# Mutating a minibinder against a bacterial DUF2384 protein

A phenylalanine stood out on the helical surface of the target, a bacterial DUF2384 domain-containing protein. Its aromatic ring lay in a strip of hydrophobic side chains mixed with polar and charged ones. Every structure and binding effect described here was predicted by computation, not measured.

Target sequence: MQSLKNEIITPEMKEIKLMIAQTVAQRNSLKKQMQNWYDEHPREHFPSMRDLMLVDATLSKLDSFYKRLWDYNNL

Starting minibinder, 74 residues: SRRRLREVARRNRRLMRERVRAAGAPPEQALIVALIFVSEMLGGLRPNESREVLLEYVAGLKGVDEAAAEIAAQ

Modelled complex:
Amino acid sequence: MQSLKNEIITPEMKEIKLMIAQTVAQRNSLKKQMQNWYDEHPREHFPSMRDLMLVDATLSKLDSFYKRLWDYNNL
Amino acid sequence: SRRRLREVARRNRRLMRERVRAAGAPPEQALIVALIFVSEMLGGLRPNESREVLLEYVAGLKGVDEAAAEIAAQ
Repeated sequence: MQSLKNEIITPEMKEIKLMIAQTVAQRNSLKKQMQNWYDEHPREHFPSMRDLMLVDATLSKLDSFYKRLWDYNNL
Repeated sequence: SRRRLREVARRNRRLMRERVRAAGAPPEQALIVALIFVSEMLGGLRPNESREVLLEYVAGLKGVDEAAAEIAAQ
């Protein structure tokens, strides 16, 4: 059994998880667009690649903030 | 002060909508622009002050998402 079975999850932590889920959905949509793009334009750069990179950076920042909230409430 | 933090959060919520509009992004991408903006604003937010500020950001994100859904339904 893990030593921290009853985690403290606050309402604001739940809101960050929802933002993460929304951001994942956006990443999945961009990945589908990229797949369709390369199916039709196999040697052309995907024009929304920068958006995909920004979404990945956004996920990293949201994950980091979630961890800060977790540490604040549990350590 | 929590009142000042809420006032700053409301101002940033307005800036979020202005940033989405100024970006000229298609409606289907409006939420992504707003999420990027929120993630940047969280960098200066302390955990013990986060509840009221996050409520304003959530309301802003919901408004952007609803506006995009209305346009898509046309």

The starting binder met this strip with its second helix, its third helix and the loop between them. Binder Leu42 and Leu45 rested on the phenylalanine, target Phe65, while binder Leu35, Val38 and Leu61 gathered around target Met19. Each mutant was compared with the reference, meaning the best design up to that point.

## 1. Isoleucine 36 to alanine

Once alanine replaced isoleucine 36, predicted affinity was much higher, and this mutant became the reference. In the binder's second helix, both residues lay against target Leu54, and binder Leu35 actually lost its contact with target Thr23. The contacts therefore did not explain the gain. Isoleucine branches right beside the backbone, and that shape may have fitted poorly where the helix approached the target.

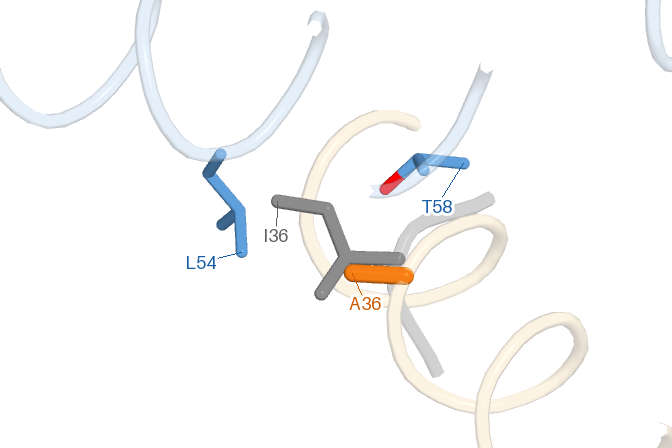
Isoleucine 36 to alanine, with the old side chain gray, the new one orange, and target Leu54 and Thr58 blue. Dashes in these pictures mark polar contacts in a single prediction; the text follows the consensus of the predictions, so the two can differ.

## 2. Alanine 36 to proline

Changing alanine 36 to proline lowered predicted affinity sharply, so alanine stayed. Proline still met target Leu54, and contacts even appeared elsewhere: binder Leu35 with target Leu54 and Val55, and binder Leu54 with target Phe65. However, proline lacks the backbone hydrogen needed for a helical hydrogen bond, and its ring crowds the preceding turn. Distortion of the helix probably outweighed the added packing.

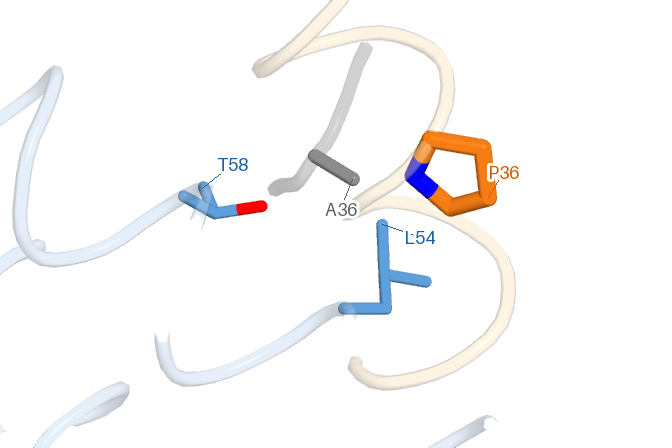
Alanine 36 to proline, beside target Leu54 and Thr58.

## 3. Alanine 36 to glycine

As for alanine 36 to glycine, the mutant was predicted to bind much like the reference and was not kept. Without a side chain, the residue only grazed target Leu54. Meanwhile, binder Leu35 reached target Leu54 and Val55, and binder Lys62 reached target Glu15, perhaps compensating. Alanine's methyl group seemed dispensable.

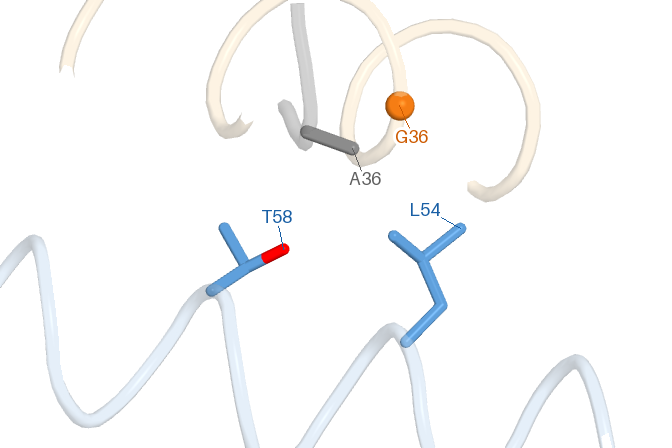
Alanine 36 to glycine, beside target Leu54 and Thr58.

## 4. Aspartate 65 to phenylalanine

The aspartate 65 to phenylalanine mutant outperformed the reference in predicted binding and took its place, carrying Ala36 along. The aspartate, in the binder's third helix, had made no lasting contact with the target, whereas the ring settled against target Met19 and Gln22. Methionine's flexible, sulfur-containing side chain suits an aromatic partner, so covering it plausibly supplied the gain. Binder Leu35 also picked up target Thr23 and Val55, and binder Lys62 met target Glu15, which may have contributed.

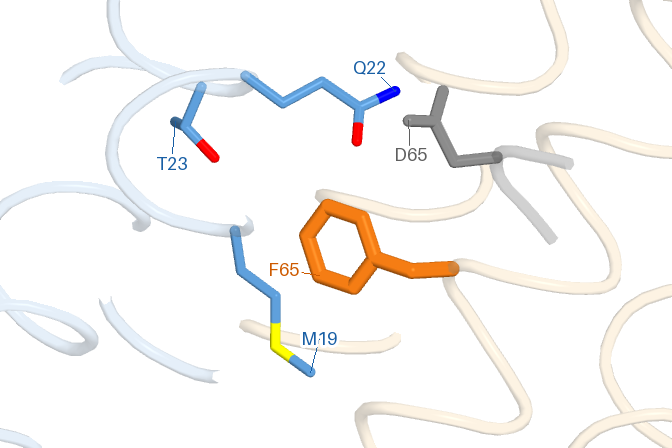
Aspartate 65 to phenylalanine near target Met19, Gln22 and Thr23, with the old binder laid onto the new pose.

## 5. Leucine 31 to proline

After leucine 31 became proline, the modelled interface was plausibly as stable as before, and the reference stood. Leucine had leaned on target Gln22 and Gln26. Proline only brushed Gln26, and binder Ile32 lost its contact with that residue. Position 31 lay near the start of the second helix, where proline is generally easier to accommodate, which may explain the contrast with position 36.

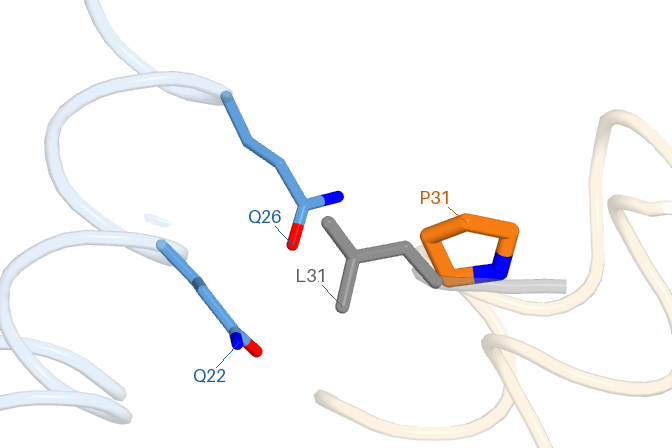
Leucine 31 to proline, beside target Gln22 and Gln26.

## 6. Serine 39 to asparagine

When serine 39 was mutated to asparagine, the verdict for predicted binding was no real change, so serine remained. From the second helix, serine had hydrogen-bonded to target Lys61. Asparagine preserved that bonding, added a hydrogen bond to target Thr58 and packed against target Leu54 and Lys61. Polar groups must give up water to pair with each other, so the extra bond may have brought little net benefit.

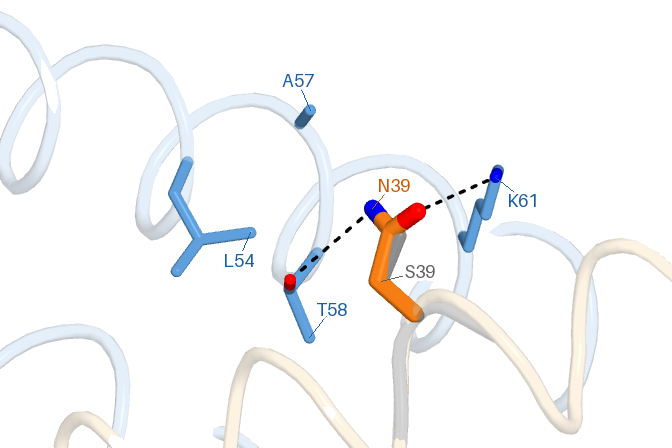
Serine 39 to asparagine, among target Leu54, Ala57, Thr58 and Lys61.

## 7. Glutamine 29 to asparagine

Once asparagine replaced glutamine 29, predicted affinity was essentially unchanged, and the mutation was dropped. Neither amide, early in the second helix, held a steady contact with the target, so shortening the side chain presumably had little to disturb.

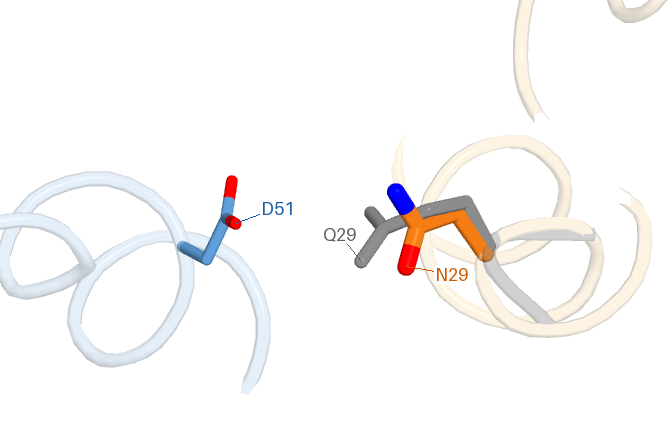
Glutamine 29 to asparagine, with target Asp51.

## 8. Glutamate 49 to valine

Changing glutamate 49 to valine kept computed affinity about level and left the reference in place. This loop residue had made a backbone hydrogen bond with target Tyr72, whereas valine merely skimmed target Arg68. Side chains can influence backbone contacts by reshaping a loop, but this bond appeared expendable.

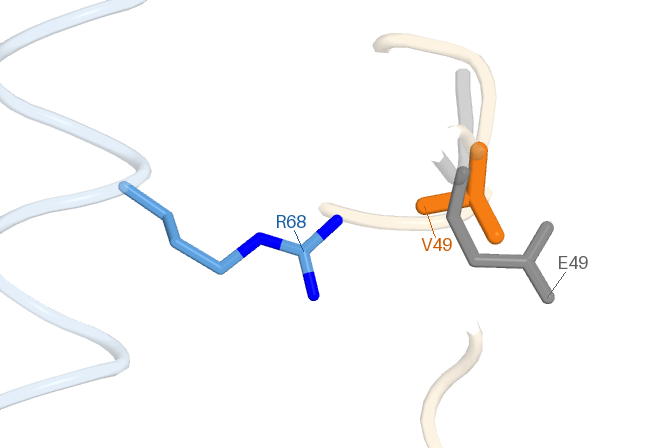
Glutamate 49 to valine, near target Arg68.

## 9. Leucine 35 to methionine

With leucine 35 changed to methionine, the binder was expected to hold the target about as tightly, and leucine was retained. Both second-helix residues touched target Thr23, Val55 and Thr58 and made a backbone hydrogen bond with Thr58. Methionine traded target Gln26 for target Leu54, which binder Ala36 stopped touching. Similarly sized hydrophobic side chains apparently filled this space equally well.

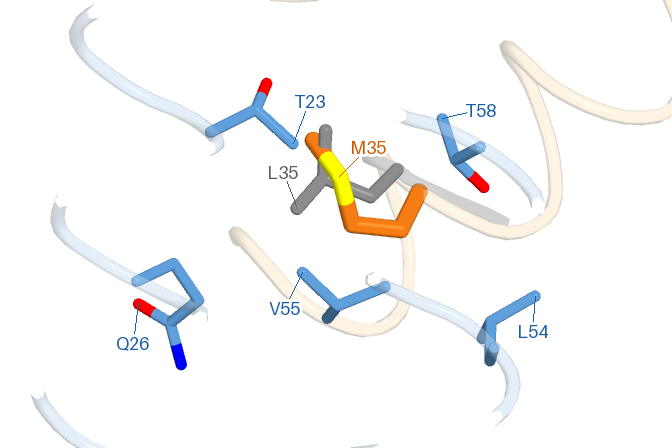
Leucine 35 to methionine, among target Thr23, Gln26, Leu54, Val55 and Thr58.

## 10. Alanine 36 to glutamate

The alanine 36 to glutamate mutant roughly matched the reference in predicted binding and was set aside. Like alanine, glutamate rested against target Leu54, so small size was evidently not required. Alanine, glycine and glutamate all lack isoleucine's early branch and proline's ring, suggesting that shape next to the backbone mattered most here.

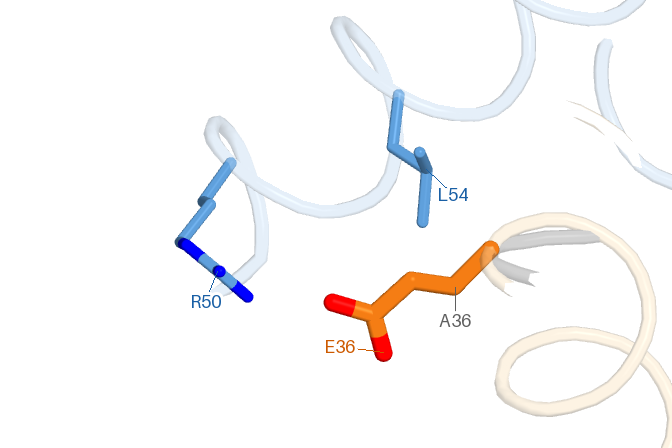
Alanine 36 to glutamate, near target Arg50 and Leu54.

## 11. Arginine 51 to methionine

After arginine 51 became methionine, the predicted interface seemed about as stable, and arginine stayed. This third-helix residue had formed a salt bridge with target Glu12 in the starting design, but in the reference it lay against target Tyr72. Methionine kept that contact and added target Leu69, suggesting that a long side chain could serve here without a charge.

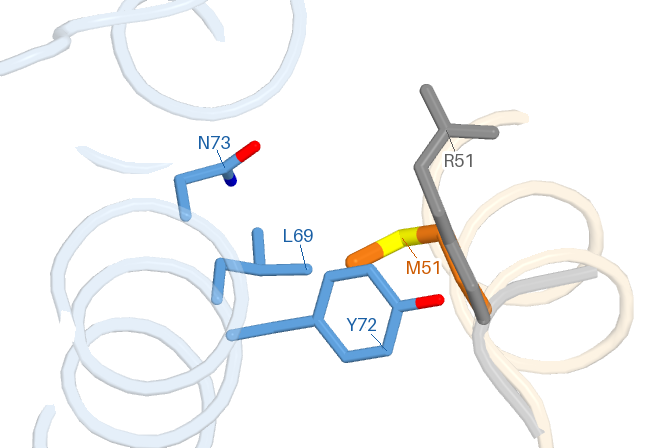
Arginine 51 to methionine, near target Leu69, Tyr72 and Asn73.

## 12. Glycine 43 to aspartate

When glycine 43 was mutated to aspartate, the computed verdict for binding was no clear change, and the reference held. At the end of the second helix, glycine had scarcely reached target Lys61. Aspartate formed a salt bridge with it, but binder Ser39 lost its backbone hydrogen bond to the same lysine. The gain and loss may have cancelled.

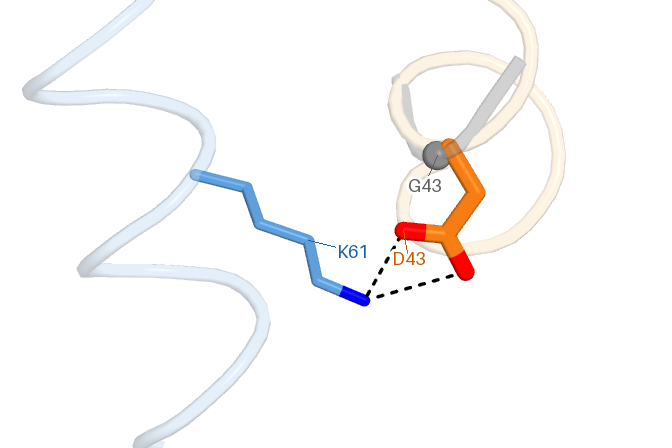
Glycine 43 to aspartate, beside target Lys61.

## 13. Valine 58 to threonine

Once threonine replaced valine 58, modelled affinity was about the same, so valine was kept. From the third helix, valine had touched target Glu12, Ile16 and Phe65. Threonine, similar in shape but bearing a hydroxyl, lost only Phe65. Binder Leu54 gained contact with that ring, though it did so in several unrelated mutants too, making compensation uncertain.

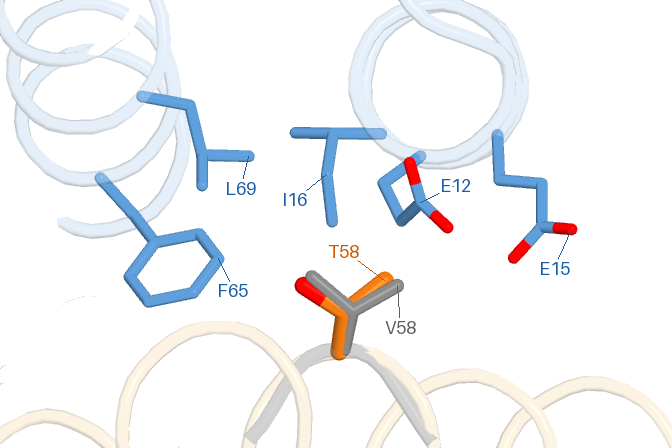
Valine 58 to threonine, among target Glu12, Glu15, Ile16, Phe65 and Leu69.

## 14. Leucine 31 to phenylalanine

Changing leucine 31 to phenylalanine left predicted affinity roughly where it was, and the mutation was not adopted. The ring met the same target residues, Gln22 and Gln26, while binder Ile32 lost touch with Gln26. Together with the proline result, this suggested that these polar neighbours offered little reward for hydrophobic bulk.

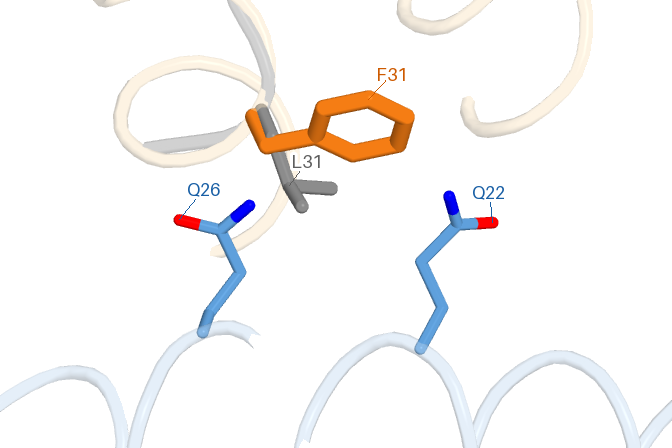
Leucine 31 to phenylalanine, beside target Gln22 and Gln26.

## 15. Valine 53 to threonine

As for valine 53 to threonine, predicted binding resembled that of the reference, which remained in place. Neither residue engaged the target steadily from this third-helix position, and their similar shapes probably made the exchange easy to absorb.

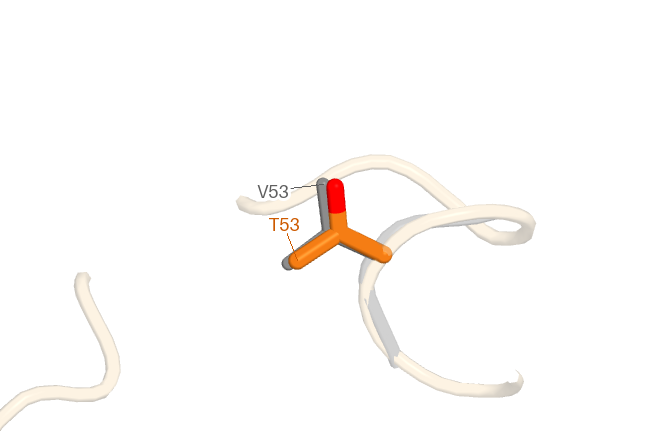
Valine 53 to threonine, with no target residue close enough to draw.

## 16. Leucine 55 to tyrosine

The leucine 55 to tyrosine mutant stood about level with the reference in computed binding and was not carried forward. Both side chains reached from the third helix to target Glu12. The larger ring found no additional partner, which may be why it brought no advantage.

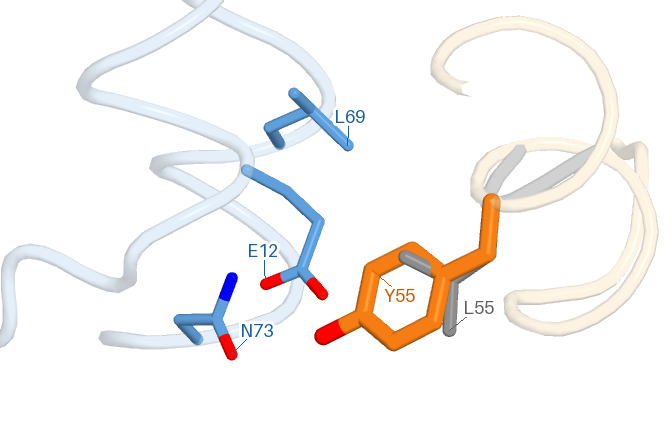
Leucine 55 to tyrosine, with target Glu12, Leu69 and Asn73.

## 17. Leucine 45 to lysine

After leucine 45 became lysine, the modelled interface was plausibly about as stable, and leucine stayed. This loop leucine had touched target Phe65, whereas lysine found no regular partner. Binder Leu54 gained contact with the ring, and coverage from the binder's helices may have made the loop contact redundant.

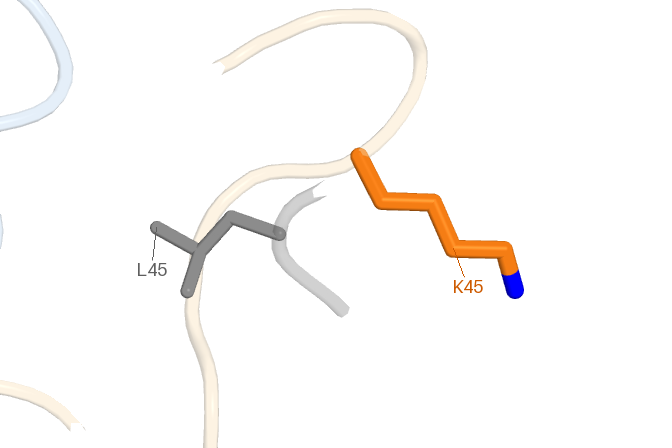
Leucine 45 to lysine, with the old binder laid onto the new pose and no target residue close enough to draw.

## The best design and what the target favored

The best design combined isoleucine 36 to alanine with aspartate 65 to phenylalanine. It ranked far above the start, and its interface was predicted with confidence.

Final sequence: SRRRLREVARRNRRLMRERVRAAGAPPEQALIVALAFVSEMLGGLRPNESREVLLEYVAGLKGVFEAAAEIAAQ

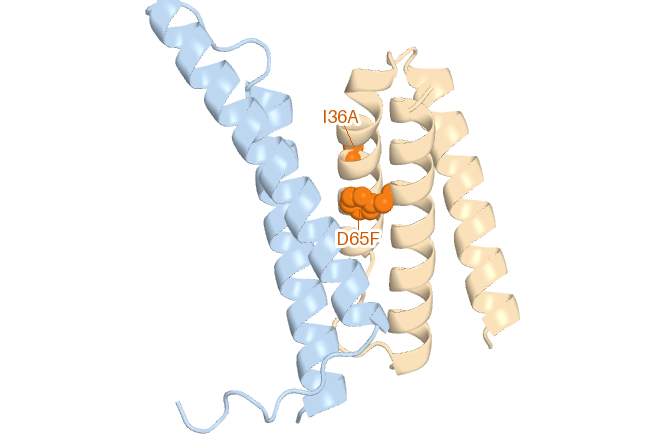
The whole final complex, with the target pale blue, the binder pale orange and the side chains that differ from the start as orange spheres.

The predictions favored a pair of helices laying hydrophobic side chains along the target. On the second helix, binder Leu35, Val38 and Leu42 covered a strip running from target Thr23 and Val55 through Thr58 and Leu62 to Phe65. On the third, binder Tyr57, Val58 and Leu61 surrounded target Phe65, and binder Leu54 met target Arg68, Leu69 and Tyr72. Polar links ran from binder Ser39 to target Lys61, from binder Lys62 to target Glu15, and from the loop to target Arg68 and Tyr72. Many of these positions were never mutated, so their importance was inferred from contacts alone.

The clearest predicted preferences were for a residue unbranched beside the backbone, such as alanine, at binder position 36, and for phenylalanine over aspartate at binder position 65, facing target Met19. Position 35 accepted leucine or methionine, position 39 serine or asparagine, and position 58 valine or threonine. The residues to avoid were isoleucine and proline at position 36. Elsewhere, an added hydrogen bond, a new salt bridge or a larger ring on the same partners brought no clear predicted gain.